The target, an oxidoreductase from Gammaproteobacteria: MTENDLASLFNNSALFKALGFNIIEINDDAIVMEINDDNPCHQGGFGVLTSLGINGAVISAALESAIGLCGFNALGREPAGVVELSVKILRVIRKKPCRVEARVDNKNNNVAFISATLISARGGICATGTGIVLKSKTTEATQ

The starting design, a 65-residue minibinder: SEVENILYFINTFGAFRAALQIGLDRGDEELGREVLNFIRKYHPEDYDDFINAQSKDLRDFARSL

Predicted starting complex, target first:
Amino acid sequence: MTENDLASLFNNSALFKALGFNIIEINDDAIVMEINDDNPCHQGGFGVLTSLGINGAVISAALESAIGLCGFNALGREPAGVVELSVKILRVIRKKPCRVEARVDNKNNNVAFISATLISARGGICATGTGIVLKSKTTEATQ
Amino acid sequence: SEVENILYFINTFGAFRAALQIGLDRGDEELGREVLNFIRKYHPEDYDDFINAQSKDLRDFARSL
Repeated sequence: MTENDLASLFNNSALFKALGFNIIEINDDAIVMEINDDNPCHQGGFGVLTSLGINGAVISAALESAIGLCGFNALGREPAGVVELSVKILRVIRKKPCRVEARVDNKNNNVAFISATLISARGGICATGTGIVLKSKTTEATQ
Repeated sequence: SEVENILYFINTFGAFRAALQIGLDRGDEELGREVLNFIRKYHPEDYDDFINAQSKDLRDFARSL
């Protein structure tokens, strides 16, 4: 399947439809995801910023999705998953569209270290994430 | 396979329909069979409901495989 095919499949996932995520670019070591949906799931939150922008749960899901896809593709589309996720929320996202840019910081045959940024319509960094994507079979049965 | 790995990673019926539609649009019967085989393997109880829920053209494509 092409990189455009892969993006189409993710964009038709239940999570992406529910939260308004769209993959717009896939490369061997990077992805770009856009959030441009007027989505009621973005409203609310538990804290002082509940009325100001996209809530932290949605931001965390966006970063994890972008990191996971980036690592899955970079590791050769073999069974894999996100085993570490760190998120920092730096600024309120008041307006859409905004985008997540994820890229490979380093990898080997079994693990990928991914960083991502959530960027506002005006180009400001509003959140950052890091994650580790690990292949499901990192050890052969015989050694 | 690559198709099985992608569908397992996403694991949602919307993605399965999108993959089957790509097969139809390109006349790619191998891709279509891989999608149907994936659904039969991992979602056997939902296979008939999945096929019956599709548009006529997509359902006819699936049944031809």

The site combines hydrophobic target residues (M1, L6, L9, F10, L69 and F72) with polar ones such as D5, N12, S13 and R77. The binder meets it with helix 1, helix 2 and the loop between them. All structures and binding outcomes here are computed predictions, not measurements. Each candidate is made from the best design so far, called the parent sequence, and compared with it.

Q: Do the predictions support taking N5D/I10E/R26K into affinity maturation?

A: No; predicted binding is far weaker. In the parent sequence, binder N5 hydrogen-bonds to the backbone of target R77, binder I10 rests against target L9 and F10, and binder R26 forms a salt bridge with target D5. The candidate cannot be placed reliably. A charged glutamate facing hydrophobic side chains is a plausible cost, though its effect is not isolated.

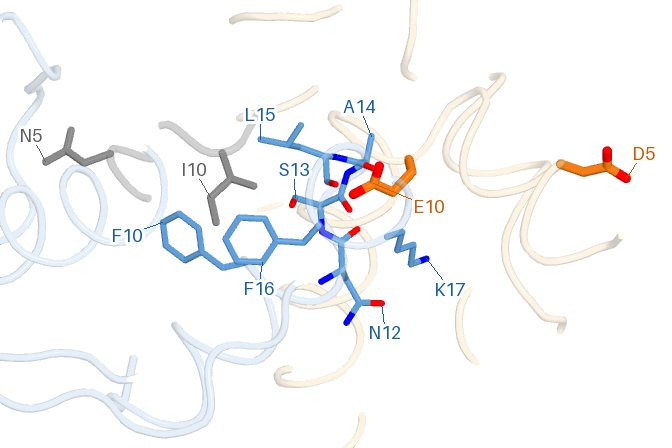
I10E and N5D overlaid on the parent pose near target F10, N12 and K17, with old side chains gray, new ones orange and target residues blue. These views use one predicted model apiece and draw its polar contacts as dashes; the discussion ignores those that don't recur across predictions.

Q: Is G14N/A15P/A19L/R26E expected to lose or gain affinity relative to the parent sequence?

A: It is expected to lose a great deal. All four edits lie in helix 2, where binder G14 grazes target N12 and binder A15 and A19 touch target L9. No dependable complex emerges. Proline may distort the helix, and glutamate at binder position 26 could repel target D5, which the arginine attracts.

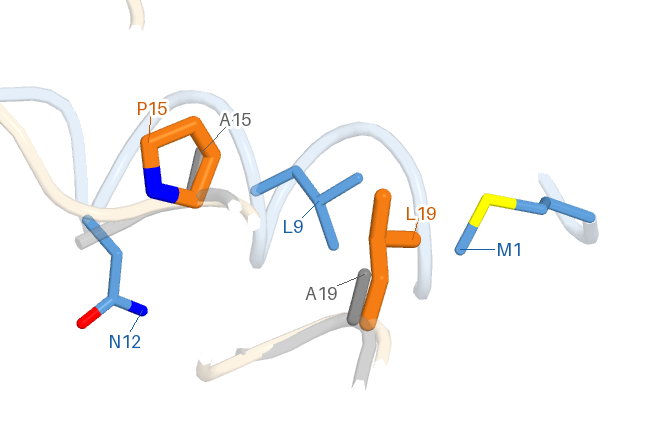
A15P and A19L overlaid on the parent pose, with target M1, L9 and N12.

Q: Is predicted binding gained or reduced with F9Y?

A: Gained, and this candidate becomes the parent sequence. Binder F9, in helix 1, lies against target F10 and F72. Tyrosine keeps those aromatic contacts, reaches target A80 and hydrogen-bonds to the backbone of target G68. In this background, the added hydroxyl probably helps by finding a polar partner while the ring stays seated.

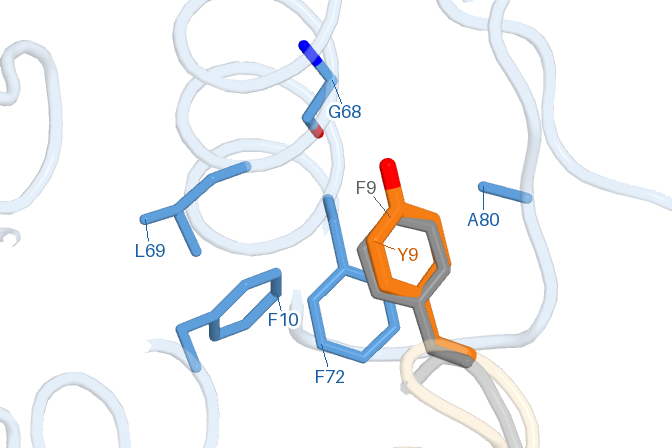
F9Y among target F10, G68, L69, F72 and A80.

Q: Would I6S/L7G/Y9Q/K41H be a stronger or a weaker candidate in the predictions?

A: Much weaker, it seems, and its position on the target is uncertain. Binder I6 normally nestles among target M1, L6, F72 and R77, while binder L7 skims target L9 and binder K41 touches target Q143. Serine and glutamine remove hydrophobic surface at binder positions 6 and 9, and glycine may loosen helix 1. Any of these could contribute.

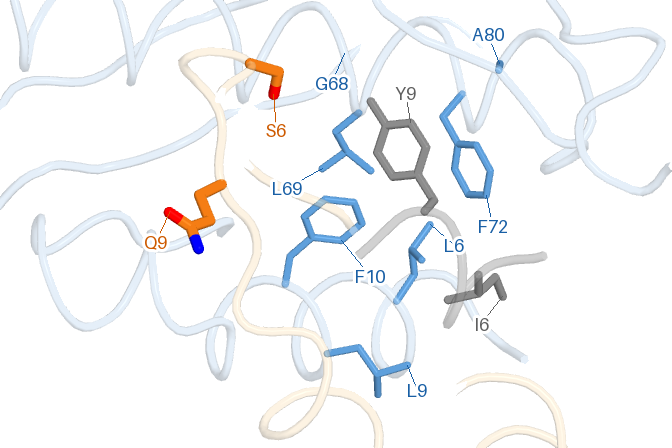
I6S and Y9Q overlaid on the parent pose near target L6, F10 and F72.

Q: After the N5W edit, does predicted binding go down?

A: Yes, it goes down sharply. Like the original asparagine, binder W5 touches target E78 and P79, but it loses the hydrogen bond to the backbone of target R77. The bond from binder Y9 to target G68 also disappears. This suggests that the bulky ring both removes a polar anchor and shifts how helix 1 sits.

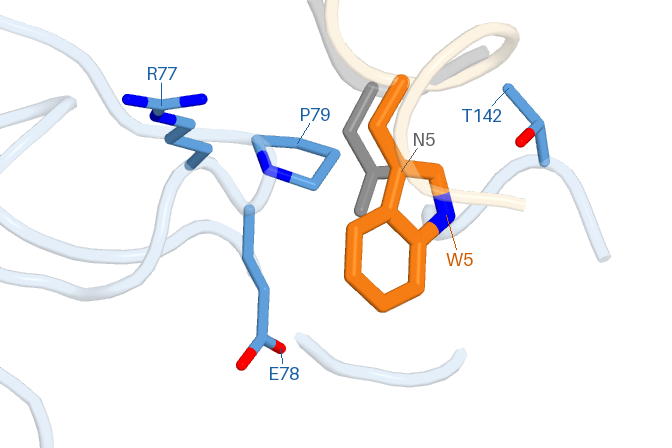
N5W beside target R77, E78 and P79.

Q: Is E4S/I10W/I22Y/R26A tolerated without loss of predicted affinity?

A: No, the predicted loss is large, and the new contacts are uncertain. Binder E4 has no steady partner, but binder I10 meets target L9 and F10, and binder I22 and R26 both meet target D5. The two large aromatic replacements may crowd these surfaces, while alanine cannot keep the salt bridge.

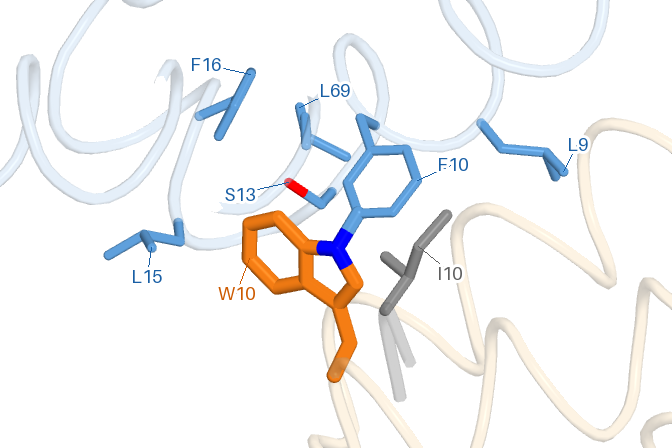
I10W near target L9, F10, S13 and L69.

Q: Going by the predictions, should E2Y/Y9L/T12W/A15Y be carried forward?

A: No; it seems to undermine binding severely, leaving no trustworthy modelled complex. The edits remove the charge that pairs binder E2 with target R77 and the ring at binder position 9. They also put large rings where binder T12 meets target S13 and A14, and where binder A15 meets target L9. Lost contacts and crowding may both matter.

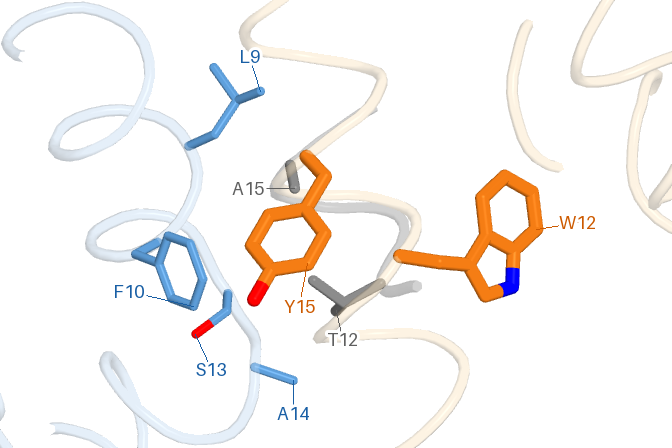
A15Y and T12W overlaid on the parent pose, with target L9, F10, S13 and A14.

Q: Does A15T/R17E/A18E/I22V lose or gain predicted affinity?

A: It loses heavily, despite new hydrogen bonds from binder T15 to the backbone of target L9 and from binder E18 to target S8. Elsewhere in helix 2, binder position 17 gives up its bond to target N12, position 22 leaves target D5, and the unchanged binder A19 leaves target L9. The helix may be reseating around the larger side chains at 15 and 18, at a cost the new bonds do not repay.

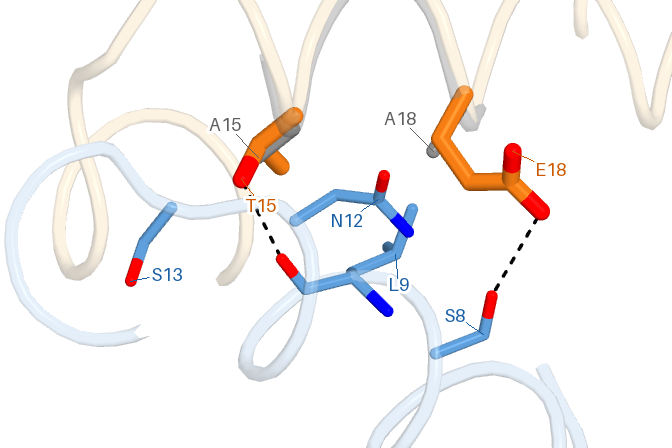
A18E and A15T beside target S8, L9, N12 and S13.

Q: With E2N/E4D/I6V/I22M, is modelled binding gained or reduced?

A: Greatly reduced, with no reliable placement. Neutral asparagine cannot keep the salt bridge from binder E2 to target R77, which is one possible cause. The other edits look milder: binder E4 has no steady contact, binder I6 loses one carbon beside target L6 and F72, and binder position 22 stays hydrophobic beside target D5. Their separate effects are unknown.

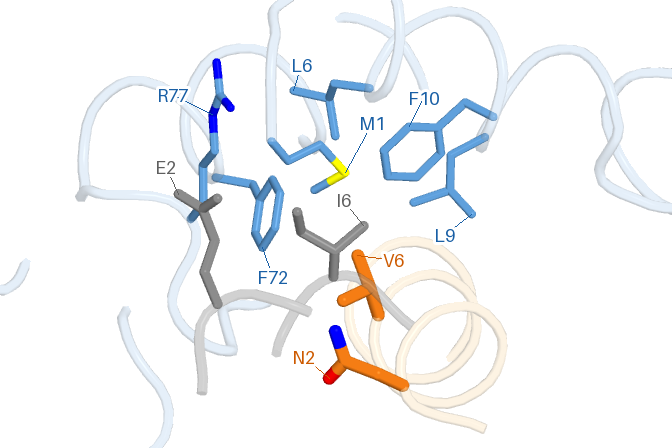
I6V and E2N near target M1, L6, F72 and R77.

Q: Would A15L/R17K/R26V be a stronger or a weaker predicted binder?

A: Far weaker, it seems, and its contacts cannot be assigned. Leucine may be too large where binder A15 faces target L9. Lysine keeps the charge of binder R17 but may not reproduce its hydrogen bond to target N12, and valine at binder position 26 offers no charge to target D5.

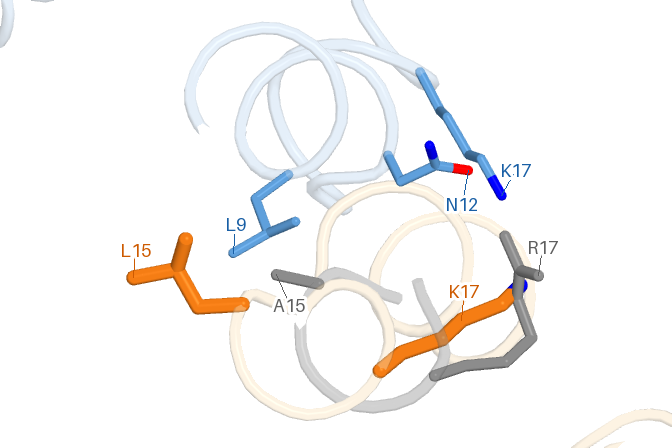
A15L and R17K overlaid on the parent pose, with target L9, N12 and K17.

Q: Does computed binding go down after I6Y/I10W/A15E/K41L?

A: Yes, a long way, and no clear binding mode remains. Binder I6 and I10 fit against the hydrophobic patch around target L6, L9 and F10, where larger rings may not find room. Binder E15 would also bring a charge up to target L9. The effect of replacing binder K41, which touches target Q143, is unclear.

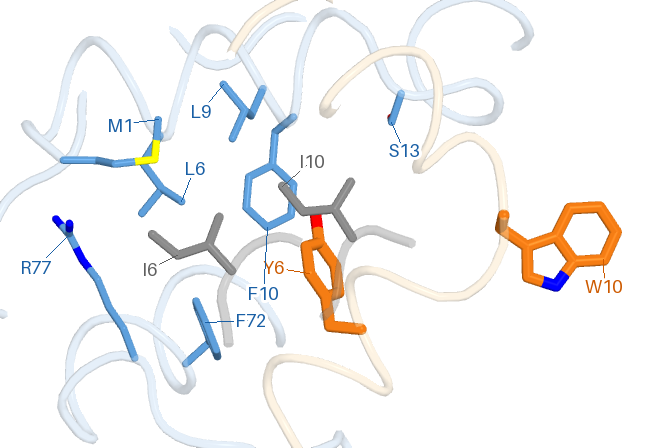
I6Y and I10W overlaid on the parent pose near target L6, L9, F10 and F72.

Q: Is Y9F/G14S/R26N/Y42H tolerated without loss of modelled affinity?

A: No, modelled affinity falls steeply. Of the tyrosine's partners, binder F9 keeps only target F10. Binder N26 loses target D5, and binder position 42 still has no steady contact. Binder S14 gains a hydrogen bond to the backbone of target N12, but binder A15 moves from target L9 to N12, and binder V3 and I6 leave target M1 and R77, respectively. Since phenylalanine reaches target F72 in the starting design, a wider shift seems likelier than a simple loss of the hydroxyl.

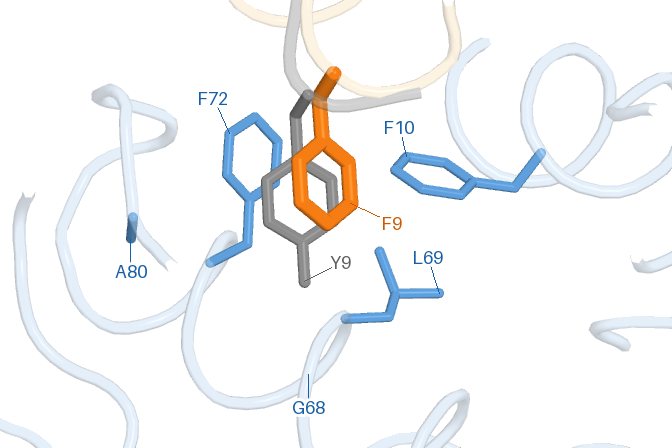
Y9F among target F10, G68, L69, F72 and A80.

Q: On predicted binding, should Y9Q/A15S/I22Y go into affinity maturation?

A: No; predicted binding is much poorer, and the candidate finds no convincing position. Glutamine cannot supply the ring that binder Y9 sets against target F10 and F72. Serine adds polarity opposite target L9 and tyrosine adds bulk beside target D5, so the lost ring is only one possible cause.

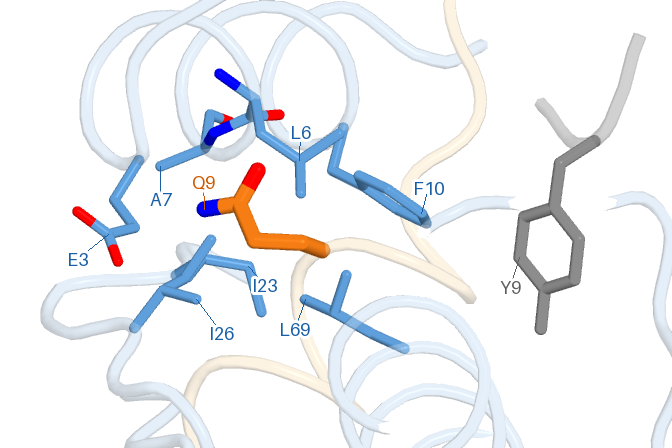
Y9Q overlaid on the parent pose near target L6, A7, F10 and L69.

Q: Relative to the parent sequence, does Y9F/T12D/A19L lose or gain predicted affinity?

A: It gains predicted affinity, and all three edits are carried forward. Binder F9 loses the hydrogen bond to target G68 but keeps target F10, F72 and A80. In the loop, binder D12 retains the bond to the backbone of target A14 and now rests against that residue as well as target S13. Binder L19 spans target L9 and M1, while binder V3 lets go of the latter. Closer packing at positions 12 and 19 may outweigh the losses. Both Y9F and A19L also appear in earlier losing candidates, so a poor combination does not condemn each of its edits.

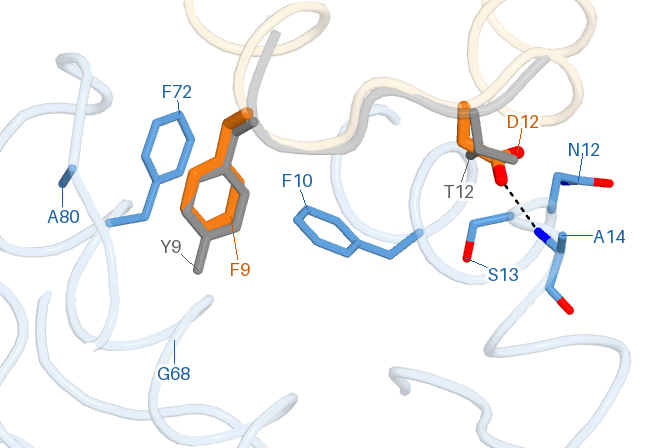
Y9F and T12D near target F10, S13, A14 and F72.

Q: Is computed binding gained or reduced with I6V/Y8S/D46E/A53S?

A: Gained, making this the new parent sequence. Binder V6 keeps target M1, L6 and F72 but no longer reaches target R77, and binder E2 now also rests against target M1. Binder positions 8, 46 and 53 have no steady target contact before or after. These small differences do not clearly explain the gain.

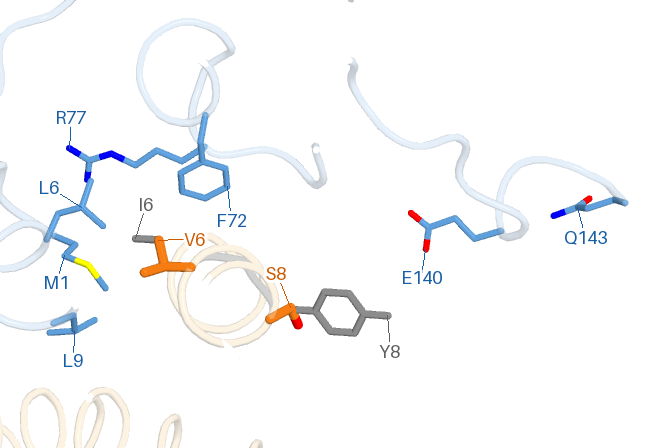
I6V and Y8S near target M1, L6, F72 and R77.

Q: Would L7K/F9V/D12N/R17K be a stronger or a weaker candidate by prediction?

A: Much weaker, it seems, with no dependable pose. Valine is probably too small to replace binder F9 against target F10, G68, F72 and A80. The edits also add a charge near target L9, neutralize binder D12 beside target S13 and A14, and leave a positive charge near target K17, so the cause is not isolated.

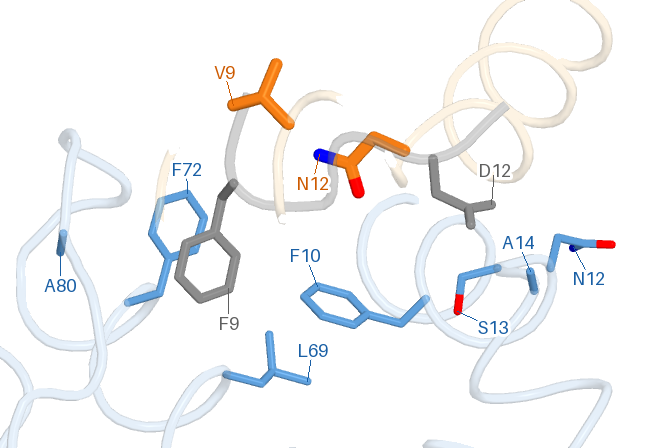
F9V and D12N overlaid on the parent pose near target F10, S13, A14 and F72.

Q: After E29K, does predicted binding go down?

A: No, it stays about level, and the parent sequence is kept. Binder position 29, in helix 3, has no steady target contact with either side chain, which probably explains why reversing its charge matters so little.

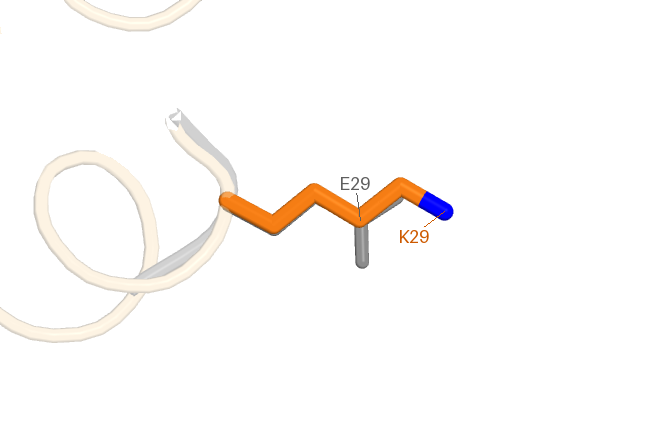
E29K, with no target residue near enough to draw.

Q: Is V6I/L19A/S53A/S55D tolerated without loss of predicted affinity?

A: Yes, predicted affinity is about unchanged, though the edits are not adopted. Binder I6 regains target R77, and binder A19 keeps target L9. Target M1 loses its packing with binder positions 2 and 19 but regains binder V3. Binder positions 53 and 55 still lack steady contacts. The small gains and losses may cancel.

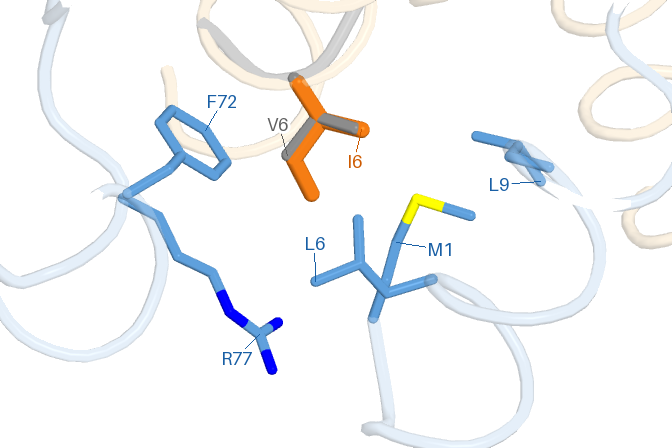
V6I among target M1, L6, L9, F72 and R77.

The best design overall carries I6V/Y8S/T12D/A19L/D46E/A53S relative to the start. It is predicted to bind far better than the starting design, and its interface is modelled with confidence.

Final sequence: SEVENVLSFINDFGAFRALLQIGLDRGDEELGREVLNFIRKYHPEEYDDFINSQSKDLRDFARSL

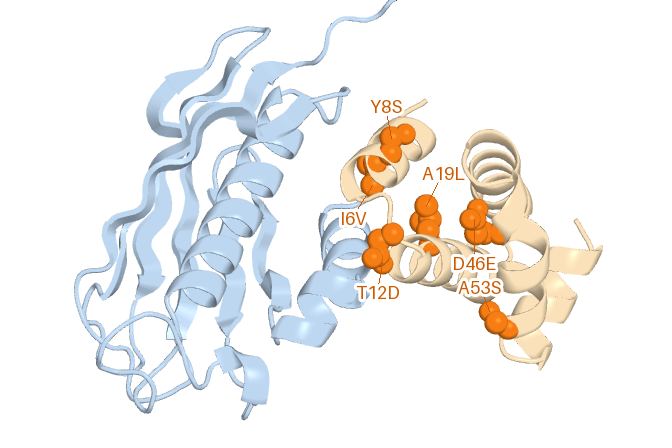
The whole final complex, with the target pale blue, the binder pale orange and side chains that differ from the start as orange spheres.

Q: What does this target want from a binder?

A: The predictions favor a hydrophobic face on binder helix 1, with valine or isoleucine at position 6, isoleucine at 10, and an aromatic ring at 9 against target F10 and F72. Tyrosine at 9 beats phenylalanine as a single edit, although the best design has phenylalanine. Around this face they favor polar anchors: binder E2 and N5 at target R77, binder D12 (or threonine) at the backbone of target A14, and binder R26 opposite target D5. On helix 2, the better designs keep alanine at 15 and 18 and isoleucine at 22, while 19 accepts alanine or leucine.

The predictions disfavor tryptophan at binder position 5. They also disfavor combinations that remove the ring at 9, put charge or large rings at 10, enlarge 15, or break either salt bridge, though these lessons rest on grouped edits and are less certain for any one position. New hydrogen bonds do not seem to help when the surrounding packing is lost.